# Mutating a minibinder against a bacterial peptidyl-prolyl isomerase

The site on this bacterial peptidyl-prolyl cis-trans isomerase posed a mixed chemical problem. Aromatic and aliphatic side chains lay beside charged residues and exposed backbone, so a binder had to cover a greasy surface while satisfying the polar groups around it.

Target sequence: MKPFLKHVCAAALLSLMAGAGIAADAVAPVDAKAMVTTASGLQYKDVKLGTGAVAKSGSKVNVHYTGWLQNPDGSTGKKFDSSRDRGQPFQFPLGGGQVIRGWDEGVQGMQVGGQRRLVIPAALGYGQRGAAGVIPPGATLIFDVELLGL

Starting binder, 93 residues: MKIYEYESLEELDKIIEEIMEEALKELEKDPNAKKLYVKFKFYDENGELFISAVNEILVREDGEIKRIEFYPPIRYEGLLELKKVSYEFIIKR

Predicted starting complex, target first:
């Protein structure tokens, strides 16, 4: 069993709603912007737009991330990792197949300085295999990703 | 810089354990160190750096050294394509 060494860094939650007069606890699909769902089933939302260079396939991106399991009701569940807890960014080649598919798709188009939330179904994550002791089989994952540089 | 070459994930597993054994010895040599982060660097056959991640640490707690693993969103099977790994120890006091 692995304890967390550092609790979740408080990522800025995207609580800004476009809806006028709708209470924060009443997310109204009719007039509120929802996460984007792509053809693969990936969901994402830019929490903060970056102003720098655009990440695309072939970019060697540097990120900070925090990852959680998604609860069955869709809420954010248990944190399983964060690069912020180590103070060490993660570098990987975008589109190279060395990260889970939801990341290779979901980081595309981010700009340096941006922050994006990803909701990654199991087919784009760790599938039914999971990651022993940490990611259960069939788990949906939530990530907050900050693009630090290219 | 010490670079390991591997042709299978089994070889990579063994290399990682050798590196972690070295990390343990480094932490044991420095009684003032509280943590040792192991940054793994993966290169393709041409020596181009592709992945850099800290996914293993050693932590001194209550006179014991514990190993803690982190799970960056790496596809482990994807590392087979890269062929080469090196490492860096980052000591925290």
């Amino acid at each position: 069993m692995k304890p967390f060494l550092k609790h979740v860094c408080a990522a800025a939650l995207l609580s800004l709603m476009a809806g006028a007069g709708i209470a924060a606890d009443a997310v109204a699909p009719v007039d509120a912007k929802a996460m984007v769902t792509t053809a693969s089933g990936l969901q994402y939302k830019d929490v903060k737009l970056g102003t720098g260079a655009v990440a695309k396939s072939g970019s060697k991106v540097n990120v900070h991330y925090t990852g959680w399991l998604q609860n069955p009701d869709g809420s954010t569940g248990k944190k399983f990792d964060s690069s912020r807890d180590r103070g060490q960014p993660f570098q990987f080649p975008l589109g190279g197949g060395q990260v889970i598919r939801g990341w290779d798709e979901g980081v595309q188009g981010m700009q340096v300085g941006g922050q994006r939330r990803l909701v990654i179904p199991a087919a784009l994550g760790y599938g039914q295999r999971g990651a022993a002791g940490v990611i259960p089989p069939g788990a949906t994952l939530i990530f907050d990703v900050e693009l630090l540089g290219l | 810089m010490k670079i390991y070459e591997y042709e299978s994930l089994e070889e990579l597993d063994k290399i990682i354990e050798e590196i972690m054994e070295e990390a343990l010895k480094e932490l044991e040599k420095d009684p003032n160190a509280k943590k040792l982060y192991v940054k793994f660097k993966f290169y393709d056959e041409n020596g181009e750096l592709f992945i850099s991640a800290v996914n293993e640490i050693l932590v001194r707690e209550d006179g014991e050294i514990k190993r803690i693993e982190f799970y960056p969103p790496i596809r482990y099977e994807g590392l087979l394509e890269l062929k080469k790994v090196s490492y860096e120890f980052i000591i925290k006091r």

Every structure and effect described here was computed by structure prediction, and none was measured. Each candidate was made from the parent sequence, meaning the best design at that point, and compared with it. Mutations always refer to the binder.

## P73D + R75E

Binder loop residue Pro73 sat against target Tyr65, Phe90, Ile100 and Trp103, while its neighbor Arg75 lay along target Gly97 to Ile100. Both made backbone hydrogen bonds.

Making both acidic was expected to reduce affinity sharply, and no reliable binding mode emerged. Burying a carboxylate among aromatic rings was a plausible cost, although the two mutations were not separated.

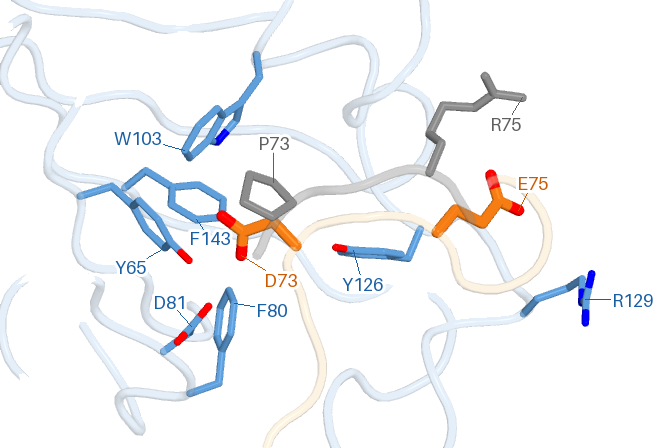
P73D + R75E, with old side chains in gray, new ones in orange and target residues, including Tyr65, Trp103 and Phe143, in blue. Dashes in these pictures mark polar contacts in a single prediction; the text goes by what most predictions agree on, which may be fewer bonds.

## R75S

Binder Arg75 leaned on target Gln98, Val99 and Ile100 and hydrogen-bonded to the backbones of Gly97 and Gln98. Serine in its place was expected to reduce affinity.

Both hydrogen bonds survived, but only the packing against Val99 remained. Arginine's long side chain therefore seemed useful for the surface it covered.

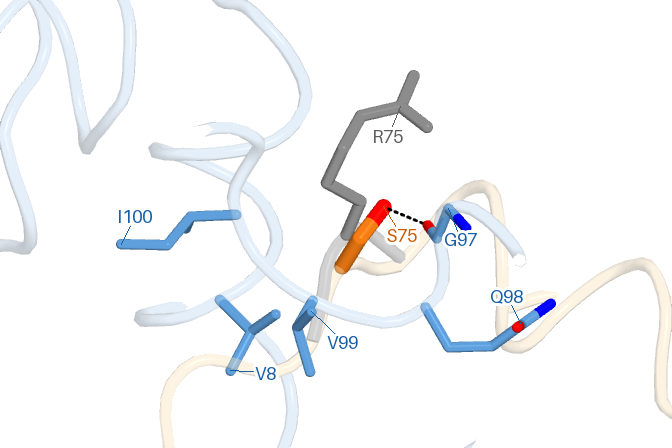
R75S beside target Gly97, Gln98, Val99 and Ile100.

## V54Q

Val54, in a binder loop, touched target Arg86 and Gln88, and its backbone hydrogen-bonded to Arg86. Predicted affinity fell with glutamine.

The new residue kept those contacts, while binder Glu48 stopped packing against target Lys60. The local contacts did not explain the decline.

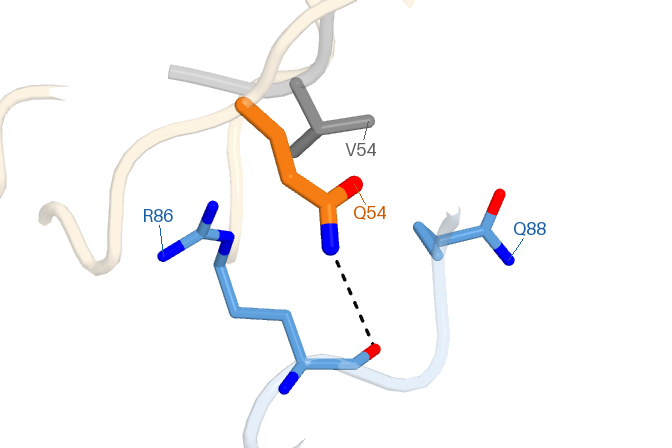
V54Q with target Arg86 and Gln88.

## G78S + I90W

Gly78, in the binder's second helix, grazed target Gly97 and Gln98, and Ile90, in its fifth strand, just reached target Gln88. Enlarging both was expected to reduce affinity.

Ser78 now packed against Gln98 and Trp90 against Gln88. Contacts also appeared with target Met1 and Phe4, though binder Glu48 lost its packing on target Lys60. Touching more of the target was evidently not enough.

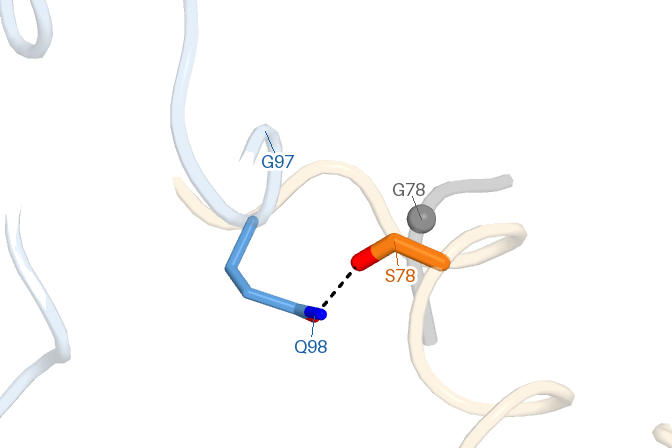
G78S near target Gly97 and Gln98.

## F70E + Y71D

Binder loop residue Phe70 rested on target Asp81 and Arg86. Next to it, Tyr71 touched target Val134 and bonded through its backbone to Asp81. Exchanging both rings for acids lowered the expected affinity.

Glu70 formed a salt bridge with Arg86 but sat close to the negative Asp81. The backbone bonds from binder positions 71 and 54 disappeared. Repulsion and lost bonds may have outweighed the new ion pair.

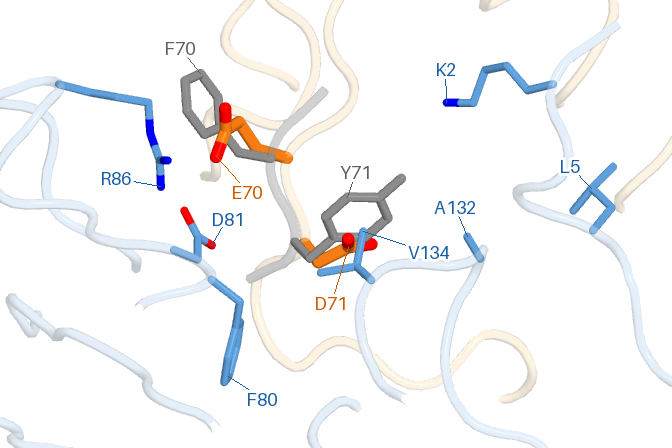
F70E + Y71D among target Phe80, Asp81, Arg86 and Val134.

## L49E + I74S

In separate binder loops, Leu49 made a backbone hydrogen bond to target Lys60, and Ile74 contacted target Phe90. A large reduction in affinity was predicted for the polar replacements.

The binder could not be placed with confidence. Losing hydrophobic cover on Phe90 was one possible cause, but L49E could also have contributed.

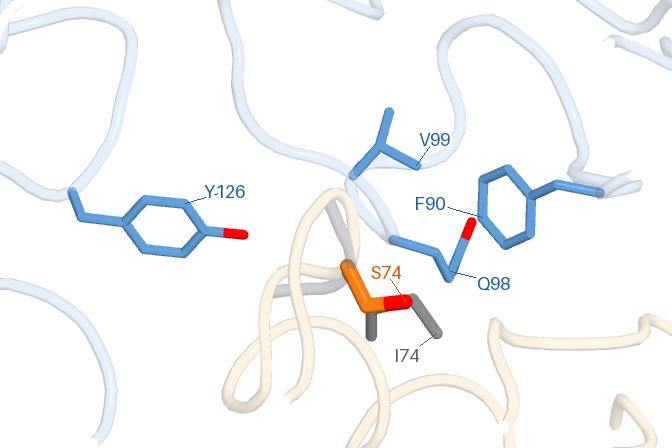
I74S with target Phe90, Gln98, Val99 and Tyr126.

## K39T + R75G

Lys39, on the binder's first strand, hydrogen-bonded to target Gln88, while binder Arg75 followed the target loop around Gln98. Shortening both was expected to reduce affinity greatly.

No dependable complex was obtained. Glycine probably gave up packing, as serine had, and loosened the loop, though its share of the loss remained unknown.

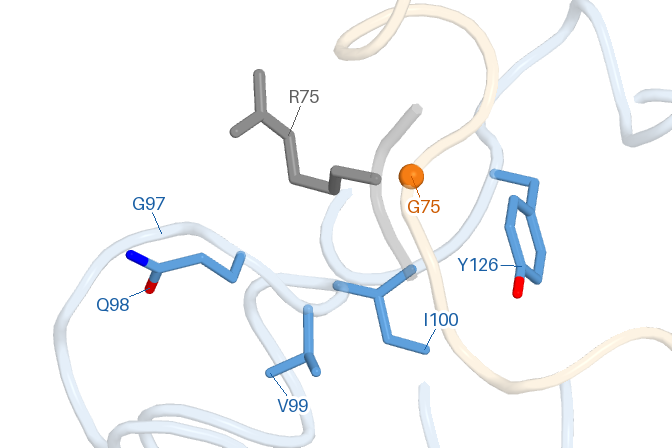
R75G alongside target Gly97 to Ile100 and Tyr126.

## V54Y

This candidate put tyrosine where binder Val54 met target Arg86 and Gln88. The mutation was expected to reduce affinity.

The binder shifted, leaving Tyr54 without a stable partner. Hydrogen bonds formed to target Tyr65 and Tyr126, but contacts with target Lys60 and Arg86 were lost. The ring may have fitted poorly in the original arrangement.

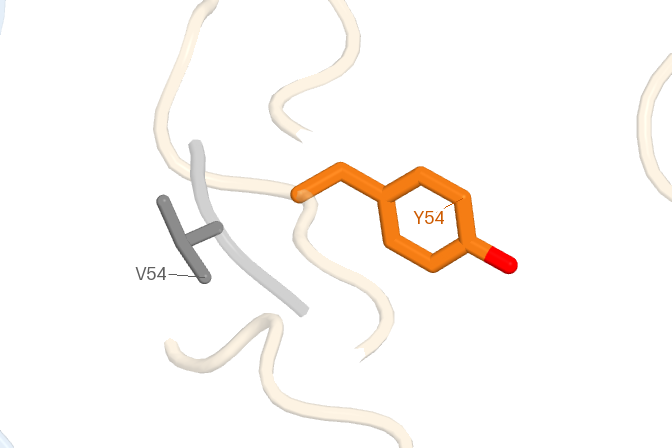
V54Y, with the old binder overlaid on the new pose and no target residue close enough to draw.

## V54I

Isoleucine added a single carbon to binder Val54, beside target Arg86 and Gln88. Modelled affinity went down.

Packing on both residues persisted, but the backbone bond to Arg86 did not. Since glutamine had kept that bond and also fared worse, limited room seemed a better common explanation.

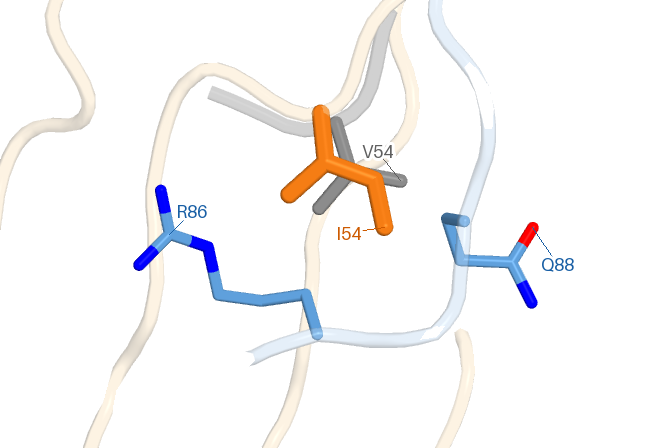
V54I next to target Arg86 and Gln88.

## V54S + E77R

Serine replaced binder Val54, against target Arg86 and Gln88, and arginine replaced second-helix Glu77, which brushed target Arg129. Together they were expected to reduce affinity.

Ser54 kept the backbone bond to Arg86 and added another hydrogen bond, while Arg77 brought like charge near Arg129. Binder Tyr71 lost its bond to target Asp81, and binder Pro72 left target Phe90. Either repulsion or lost packing could have been responsible.

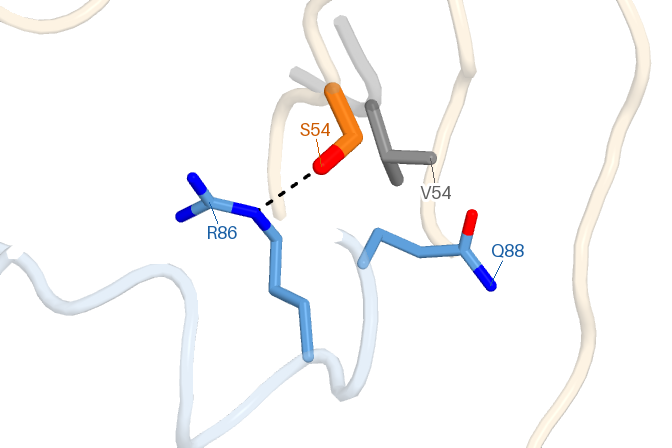
V54S with target Arg86 and Gln88.

## E77W

Binder Glu77, in marginal contact with target Arg129, became tryptophan. Predicted affinity dropped steeply.

Trp77 found no lasting contact, and binder Glu48 no longer packed against target Lys60. Both replacements at position 77 removed an acid near Arg129, suggesting a useful attraction, but so faint a contact hardly explained the size of this loss.

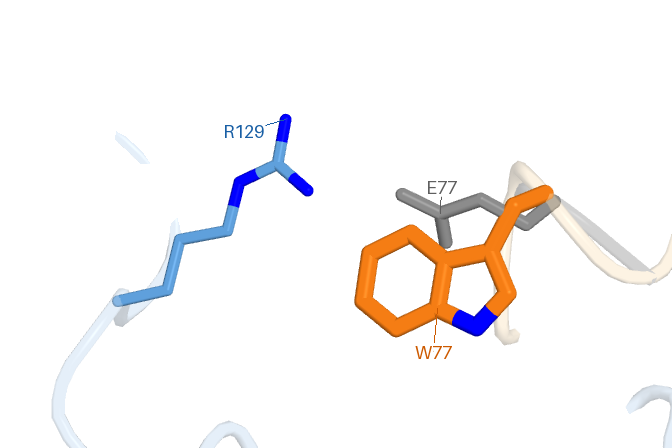
E77W near target Arg129.

## S52K + P72A

Ser52, on the binder's second strand, paired backbone to backbone with target Gln91, and binder loop residue Pro72 touched target Phe90. This pair of mutations was expected to enhance affinity, and the candidate became the parent sequence.

Lys52 kept the pairing and also packed against Gln91, to which binder Phe50 gained a backbone bond. The backbone of Ala72 bonded to target Tyr65 and Asp81, while binder Tyr71 lost its bond to Asp81. Replacing proline frees an amide NH, which may have helped, but neither mutation was tested alone.

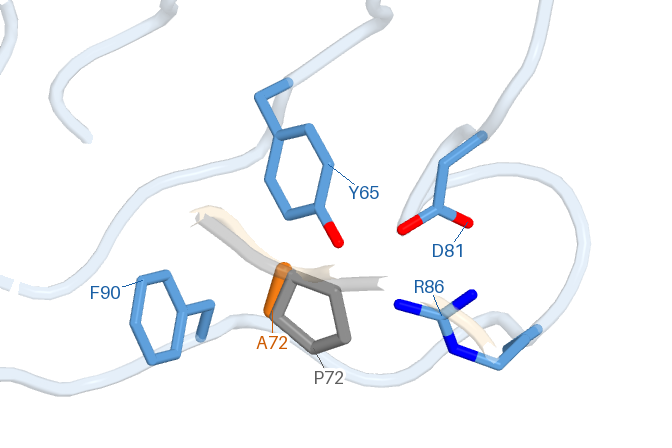
P72A among target Tyr65, Asp81, Arg86 and Phe90.

## N46D + F50E

Binder loop residue Asn46 had no consistent partner. Phe50, on the second strand, lay against target Lys60 and Pro93 and bonded to Gln91. Acids at both positions were expected to reduce affinity severely.

Asp46 remained unengaged, and Glu50 only skimmed target Gln91 to Pro93. Binder Glu48 and Leu49 lost contacts with Lys60, and binder Val54 lost its bond to target Arg86. The ring had probably held this edge in place, a role that a negative charge near lysine did not fill.

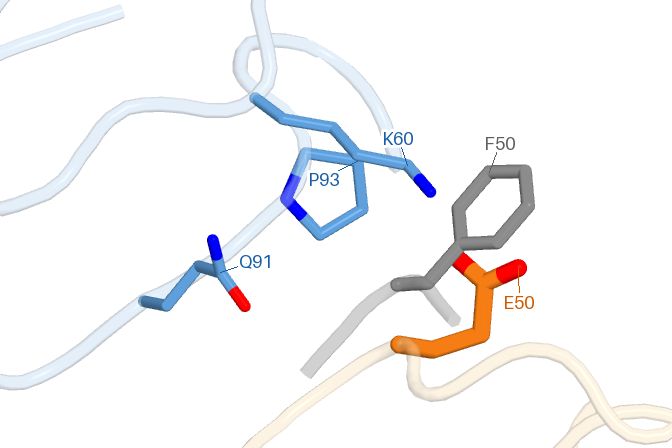
F50E with target Lys60, Gln91 and Pro93.

## I57G

Ile57, on the binder's third strand, made no persistent contact with the target. Removing its side chain was expected to enhance affinity greatly, and I57G joined S52K + P72A in the parent sequence.

Gly57 made no steady contact either. However, binder Tyr71 gained packing on target Phe80 and Asp81 and recovered its backbone bond to Asp81, while binder Pro73 lost contact with target Tyr65. The effect appeared indirect, perhaps allowing that loop to settle differently.

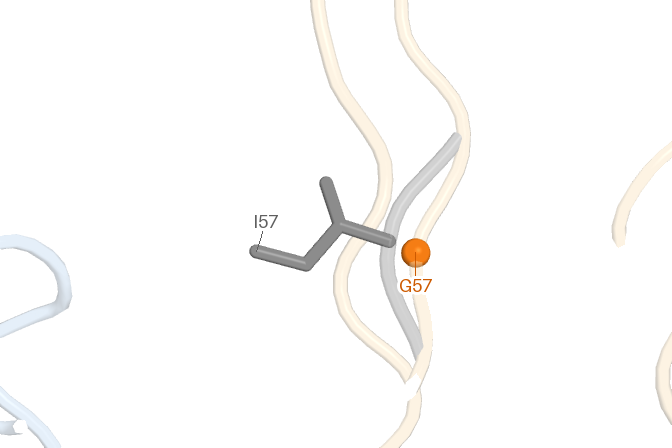
I57G, with the old binder superimposed on the new pose and no target residue near enough to show.

## V54W + L82T

Binder Val54 still touched target Arg86 and Gln88, and second-helix Leu82 lightly contacted target Gln98. With tryptophan and threonine in their places, expected affinity was much reduced.

Trp54 retained both partners, whereas Thr82 had none. The binder gained contacts with target Tyr65, Tyr126 and Ala131 but lost its salt bridge and packing at target Lys60. Bulk at position 54 may have disturbed that edge, although L82T could not be excluded.

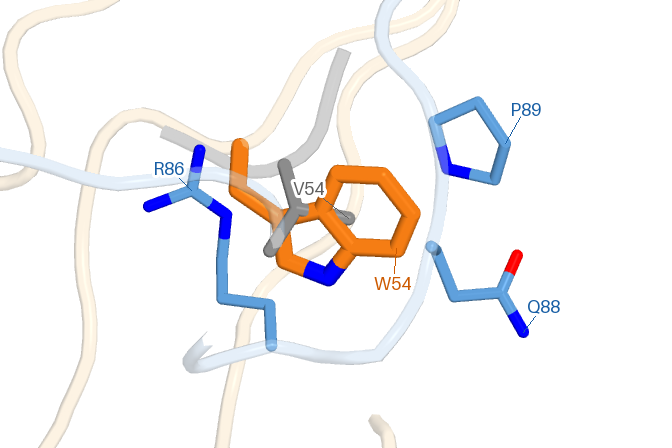
V54W beside target Arg86, Gln88 and Pro89.

## The resulting design and what the target favors

The best design carried S52K + P72A + I57G. Its interface was modelled with confidence, and its predicted affinity was far above that of the starting binder.

Final sequence: MKIYEYESLEELDKIIEEIMEEALKELEKDPNAKKLYVKFKFYDENGELFIKAVNEGLVREDGEIKRIEFYAPIRYEGLLELKKVSYEFIIKR

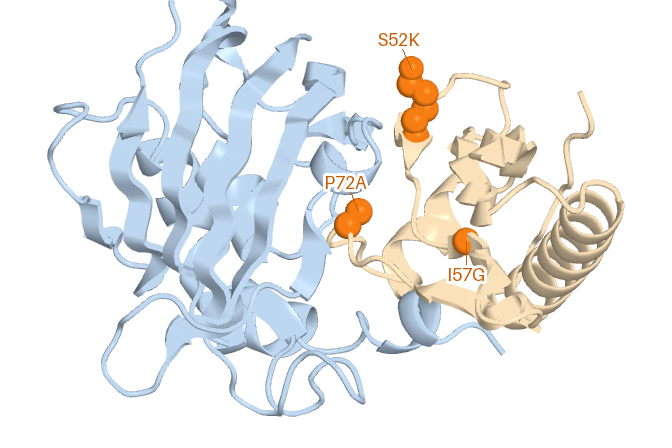
The whole final complex, with the target in pale blue, the binder in pale orange and side chains that differ from the start as orange spheres.

The predictions favored an interface centered on binder loop 70 to 75. That meant aromatic rings at 70 and 71 near target Asp81 and Arg86, nonpolar Pro73 and Ile74 against the hydrophobic patch around target Phe90, and a long arginine at 75 along target Gln98 and Val99. Apart from Arg75, these preferences rested on paired mutations.

A second stretch, binder 48 to 54, supplied an acid at 48 for target Lys60, a ring at 50 on target Pro93 and backbone pairing with target Gln91. Compact valine at 54 did better than every alternative tried. The predictions also favored binder Lys52 together with Ala72, and glycine at 57, although glycine in a strand can cost folding stability.

They disfavored acids in place of the binder's packing residues, shorter side chains at 75, larger ones at 54 and tryptophan in place of Glu77. New contacts elsewhere repeatedly failed to improve designs that had loosened their hold on target Lys60.